Mutational analysis of a minibinder against a glycosyltransferase 61 protein

The site on the glycosyltransferase 61 catalytic domain-containing protein of Planktothrix agardhii poses a problem of mixed chemistry. Aromatic and aliphatic side chains, mostly on helices, lie among serines, histidines and lysines, so a binder must cover nonpolar surface without stranding polar groups. Here a 94-residue minibinder is mutated against this site. All structures and changes in binding described are computed predictions, not measurements.

Target sequence: MGRCFNICCYDFRGSVLLVPSPVHWSHLKSSKWGVNFIKNKFLSPSINSNNYSRRIYISRQNANCRKVINESEFLPFLETLGFQTLCLEYLPFQEQVGYFANAEIIIALHGSGLTNLVFCRPNTKVIEFLFPEWETSYYWQLCNIVGCEYYCCVGEPIDDEGLNFIPIFDNIKIKSYTIIELLKIAKVIN

Starting binder sequence: GLSEDELAAEAVQMMVQALMEMPQTPEYKENYDEDEDEDDKELGKAFLKFLKKKFKKNLDEDSLEGKVLKKLKKIDEDDDDAFESILKAVEDVI

Backbone model:
Amino acid sequence: MGRCFNICCYDFRGSVLLVPSPVHWSHLKSSKWGVNFIKNKFLSPSINSNNYSRRIYISRQNANCRKVINESEFLPFLETLGFQTLCLEYLPFQEQVGYFANAEIIIALHGSGLTNLVFCRPNTKVIEFLFPEWETSYYWQLCNIVGCEYYCCVGEPIDDEGLNFIPIFDNIKIKSYTIIELLKIAKVIN
Amino acid sequence: GLSEDELAAEAVQMMVQALMEMPQTPEYKENYDEDEDEDDKELGKAFLKFLKKKFKKNLDEDSLEGKVLKKLKKIDEDDDDAFESILKAVEDVI
């Protein structure tokens, strides 16, 4: 159960892209029941879906570290596809729940805001950006319990001008080509 | 100190983490249609026992986990409505 997938998603040469294999995980009855119980307690049935974008990108652009520093290279493209960029720290929790409950696709950097995936509908598509050397399957496992389609790639570390890279504090870049390929694999674009 | 909104978010994070750590029972392995209601009761009891064990290691009585543990200790481990009782205990803390 604690198995970690080895994920390399640069130019896809020799890389392994994590593809969901949900059959075994999707039959874990107690986890599914617990997820539904959490939804029943915290998800309001009166949430008006017309107020929430169905395509969201979760940004940490206002964080001091551990962020995607080249968002300007791909956010305009995502906007042409209907993505709304969100900084969760600026939203009340109930608004965060509303966005996750109504999303058809979520693109996000790894982070504790992805706990909100518990509110997603089955078959919601999730693309997670992972930090190098800190790749974890935690949100992949949560997606399997909820019934989301999970995809991921590993970001590139930033050259700190001759200083040692410290993975847990450093920023990453995500190549636009990688995002485009993930969107094609997830069948969001052709 | 924390707002009601922040406490709700923290409670969801705590519950999701606990649920992800709980030992799982494969759905297909059981006699699915015959015992569905009894399976839900047993799952709730197992979750209660798991939470008590998980939070027992928390030394900070003023944390969310410590306050929840105090309320969980008052719940009968044979409670057929254990899931509801757990959620009520969490709600009462936040």

Initially, binder helix 1 runs from target F93 and F42 past T115 to Y138 and L142, while binder helix 5 meets target W33, F37 and K41. Each mutant is compared with the parent sequence, meaning the best design so far. Residues belong to the binder unless identified as the target's.

1. M20V is expected to help. In helix 1, methionine touches target Y138, Q141, L142 and I145, and the shorter valine gives up I145. The binder shifts, bringing V12 against target I38 and giving Q17 a backbone hydrogen bond with target Y138. The benefit may come from this repositioning. The mutant becomes the parent sequence.

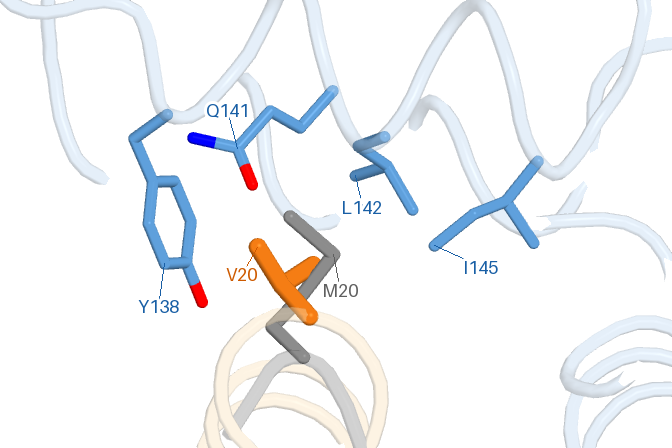
M20V beside target Y138, Q141, L142 and I145, with the old side chain gray, the new one orange and target residues blue. These views use one predicted model apiece and draw its polar contacts as dashes; the text counts only contacts that most of the models share.

2. D5E+V12L is expected to hurt. Near the start of helix 1, glutamate preserves aspartate's contacts with target P92 and F93, including the hydrogen bond to the F93 backbone. Leucine at 12 exchanges target I38 for T115, while A8 loses target F42. These modest changes do not clearly explain the result, and the parent sequence stands.

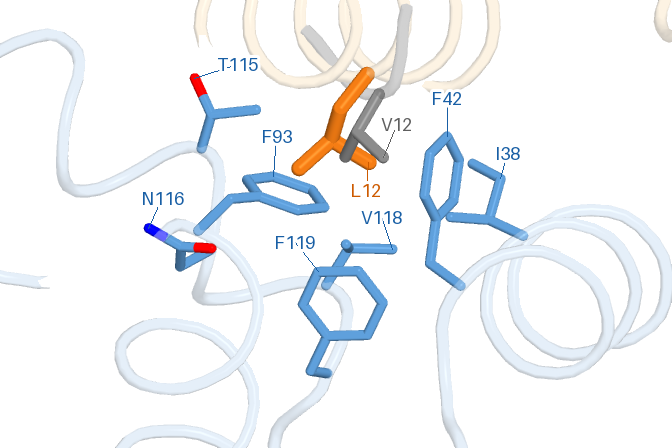
V12L among target I38, F42, F93, T115 and F119.

3. The pair A9N+L87F is expected to help. Position 9 stays against target F93. In helix 5, L87 touches only target F37, whereas phenylalanine also reaches target W33, G34 and I38, plausibly because a broad ring suits this nonpolar patch. The binder also moves, adding hydrogen bonds from D5 to the target Q94 backbone and from Q17 to target Y139. Both mutations are carried forward, their separate contributions unknown.

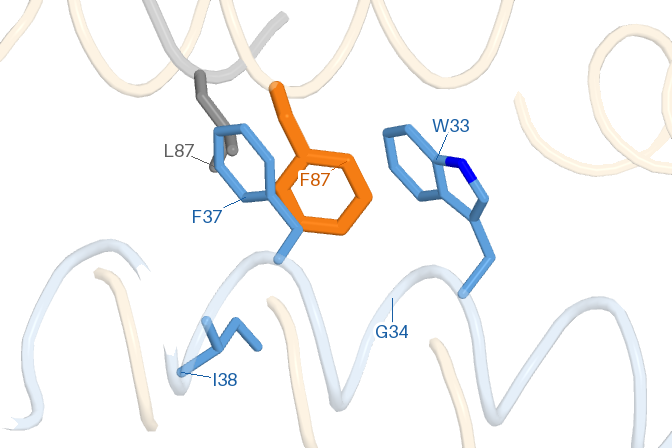
L87F with target W33, G34, F37 and I38.

4. D5W+E34L is expected to hurt greatly. Tryptophan lies against target F93 and Q94 but loses aspartate's hydrogen bonds to their backbone. Loop residue 34, previously at the fringe of the interface, gains contact with target H27 and a backbone hydrogen bond with target S26. These gains may not repay the loss of a polar anchor, and neither mutation is kept.

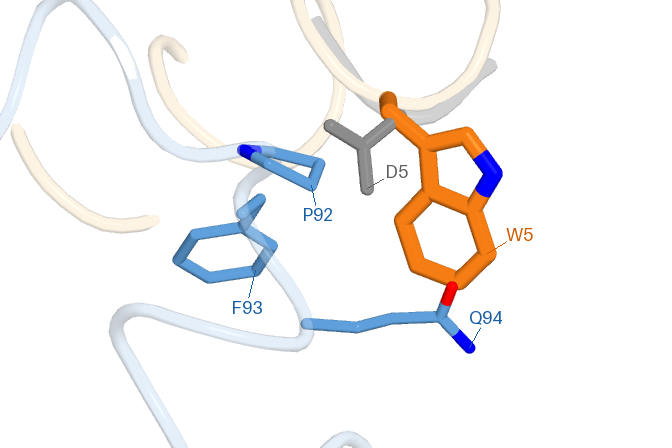
D5W near target P92, F93 and Q94.

5. Together, Q13E+P23V are expected to hurt. In helix 1, residue 13 settles closer to target T115, and residue 23 moves from target W25 to I145. The binder shifts, breaking the hydrogen bonds from D5 to target Q94 and from Q17 to target Y139, which may account for the penalty. The parent sequence is unchanged.

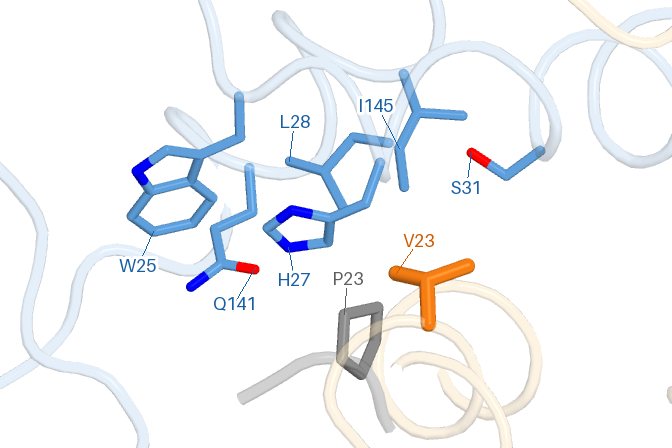
P23V with target W25, H27, Q141 and I145.

6. D5Y+E34L is expected to hurt substantially. Tyrosine touches only target Q94 and makes none of aspartate's hydrogen bonds, while L34 again engages target S26 and H27. An aromatic ring appears to be a poor substitute for the carboxylate, although both aromatic mutants contain E34L, which could share the blame. The mutant is set aside.

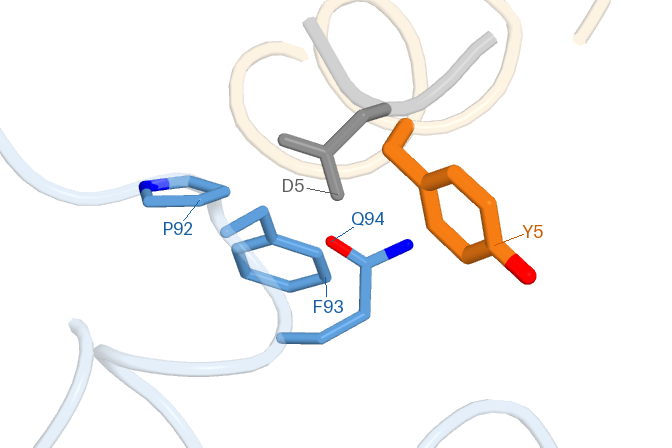
D5Y near target P92, F93 and Q94.

7. The combination V12L+M15L+V20M+E38I is expected to help. As the binder repositions, residue 12 leaves target I38 but adds target T115 and V118 to its contacts with target F42, F93 and F119. L15 rests on target F42, where methionine only grazed target I38, and the restored M20 regains target Q141 and I145. In the loop, E38 has no stable partner, whereas isoleucine meets target K29, S30 and W33. Broader nonpolar coverage is a likely explanation, though no single mutation can be credited. All four enter the parent sequence.

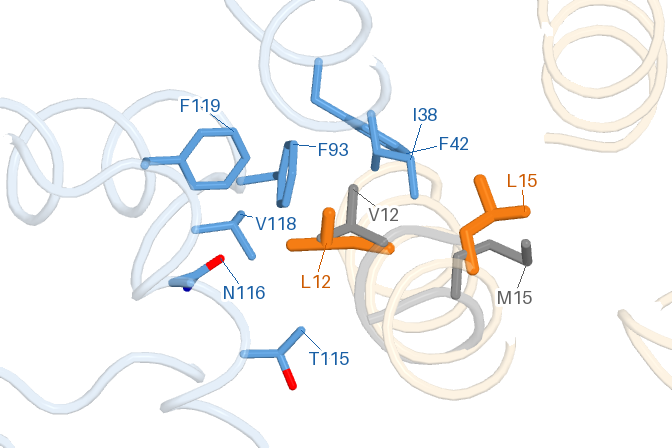
V12L and M15L among target I38, F42, F93, T115, V118 and F119.

8. D5G+L15H is expected to hurt severely. The complex cannot be modelled reliably, so the new contacts are unknown. Glycine removes the side chain that bonds to the target F93 backbone and may loosen helix 1, while histidine puts a polar ring where leucine meets target F42. Either could be responsible, and neither is retained.

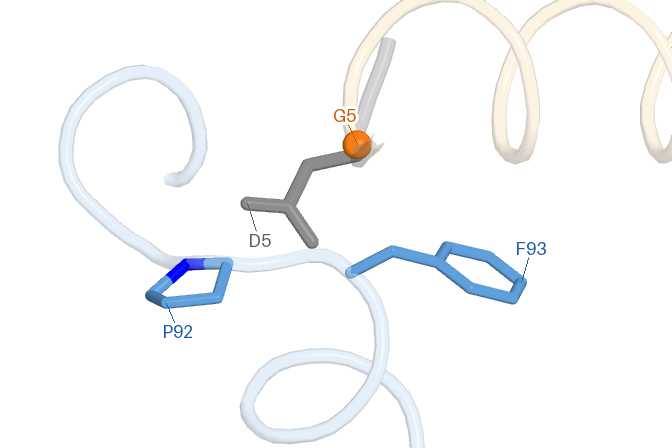
D5G with target P92 and F93.

9. V16L+F83V is expected to hurt by a wide margin. L16 keeps valine's contacts with target I38, T115 and V118 and adds target L142, while residue 83 still touches target W33 and F37. These contacts alone do not explain so large a penalty. Valine may cover the aromatic pair less fully than phenylalanine, and backbone hydrogen bonds with target Y138 and K29 disappear elsewhere. The parent sequence stands.

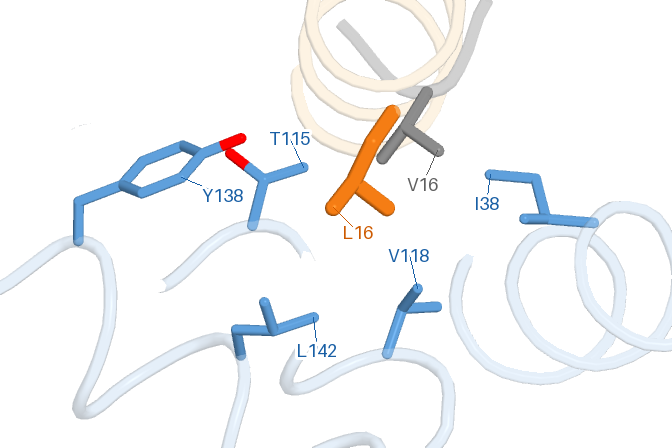
V16L among target I38, T115, V118, Y138 and L142.

10. L15M+M20V+E36S+I38E is expected to hurt greatly. Residue 15 leaves target F42, loop residue 36 loses its backbone hydrogen bond with target K29, and residue 38 trades its hold on target K29, S30 and W33 for a glancing contact with that lysine. V20 keeps methionine's partners and was favorable alone in mutant 1, so the other mutations are likelier causes. None is carried forward.

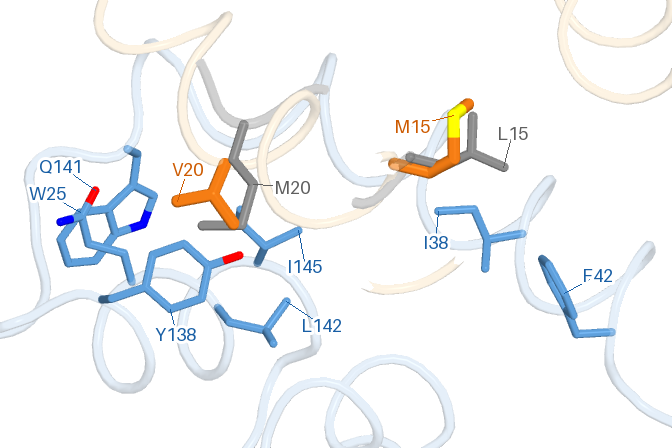
M20V and L15M with target I38, F42, Y138, Q141, L142 and I145.

11. E42K is expected to make little difference. Neither side chain at this helix 3 position makes lasting contact with the target, which probably explains why charge reversal is tolerated. The parent sequence keeps E42.

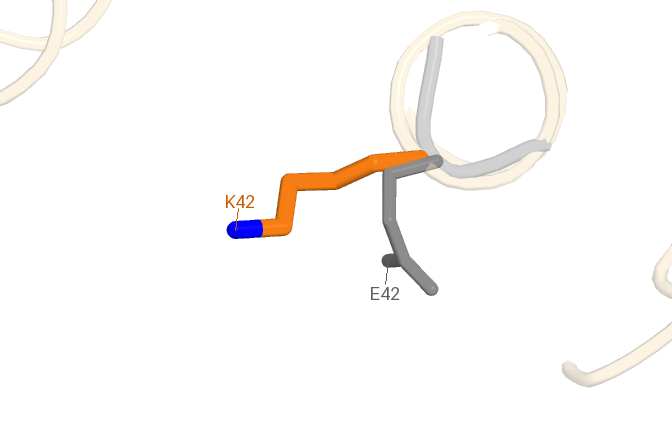
E42K, with no target residue close enough to be drawn.

12. Q13N+V16W+Q24L+F83D is expected to hurt. N13 forms a hydrogen bond with target T115 but leaves target S112, and W16 extends to target V35, Y138, L142 and I145. However, L24 cannot make glutamine's hydrogen bond to target S30, and D83 loses target W33 while placing a charge beside target F37. These costs may outweigh the reach of the tryptophan, and the mutant is dropped.

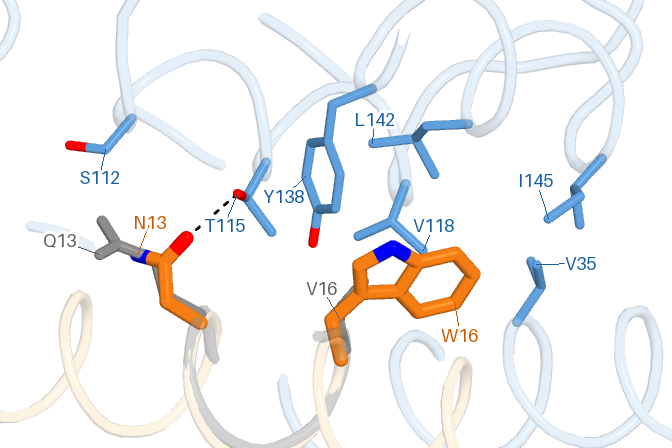
V16W and Q13N among target V35, S112, T115, V118, Y138, L142 and I145.

13. The pair D35T+F87L is expected to hurt. Loop residue 35 loses only a marginal contact with target K29. Residue 87 stays on target K41 but exchanges target F42 for F37, and L15 also loses target F42. Uncovering that ring is a plausible cause. The parent sequence is retained.

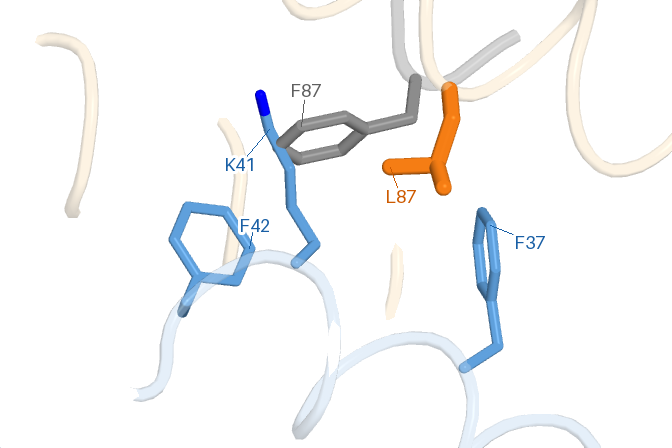
F87L beside target F37, K41 and F42.

14. A8L+D40I is expected to help. In helix 1, alanine reaches only target F93, whereas leucine spans target F93 and F42. In helix 3, residue 40 still meets target W33, but now offers the indole a hydrocarbon in place of a carboxylate. Either mutation could improve nonpolar burial, and both join the parent sequence.

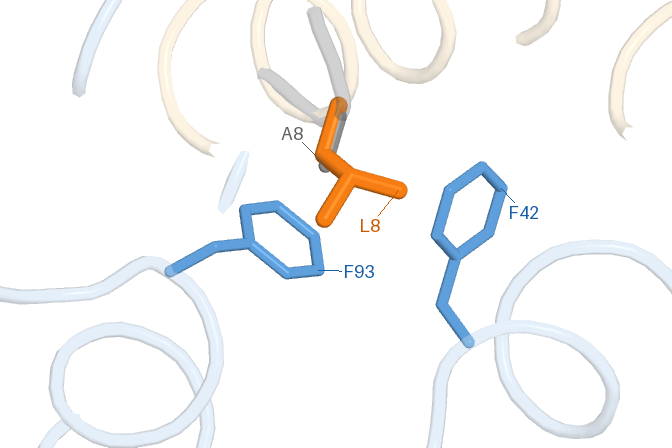
A8L with target F42 and F93.

15. L8A+Q13K+E34K+I38E is expected to hurt markedly. Residue 8 loses target F42, and residue 13 loses its hydrogen bond to target S112 and its contact with target T115. In the loop, residue 34 releases target S26 and H27, and residue 38 releases target K29. The penalty probably reflects several of these losses, and the mutations are not kept.

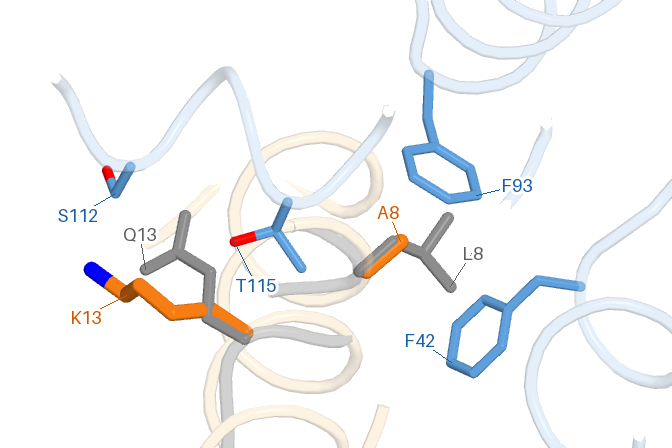
Q13K and L8A with target F42, F93, S112 and T115.

The best design overall is mutant 14, which differs from the start by A8L+A9N+V12L+M15L+E38I+D40I+L87F. It is predicted to bind far better than the starting design, and its interface is modelled with confidence.

Final binder sequence: GLSEDELLNEALQMLVQALMEMPQTPEYKENYDEDEDIDIKELGKAFLKFLKKKFKKNLDEDSLEGKVLKKLKKIDEDDDDAFESIFKAVEDVI

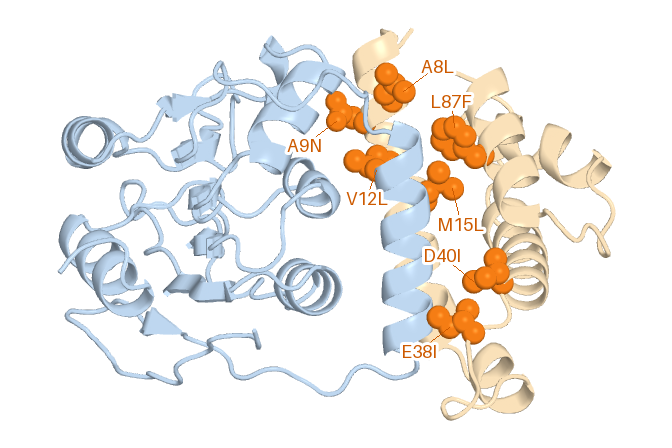
The final complex, with the target pale blue, the binder pale orange and side chains that differ from the start as orange spheres.

The predictions favor an aliphatic face on helix 1. L8, L12 and L15 surround target F42, with L8 and L12 also covering target F93. V16 meets target T115 and V118, and L19 meets target G34 and I38. Position 20 suits a nonpolar side chain against target Y138 and L142, with methionine and valine each appearing in favorable mutants. Beyond this helix, the favored designs carry phenylalanine at 83 against target W33 and F37, phenylalanine at 87 against target K41 and F42, and isoleucines at 38 and 40 beside target K29 and W33.

Around this core, the predictions favor hydrogen-bonding side chains: D5 for the target F93 backbone, Q13 for target S112 and Q24 for the target S26 backbone. They disfavor mutants with an aromatic residue or glycine at 5, histidine at 15, a return to glutamate at 38, or smaller side chains at 83 and 87. Because most mutations occur in combination, these individual preferences remain inferences.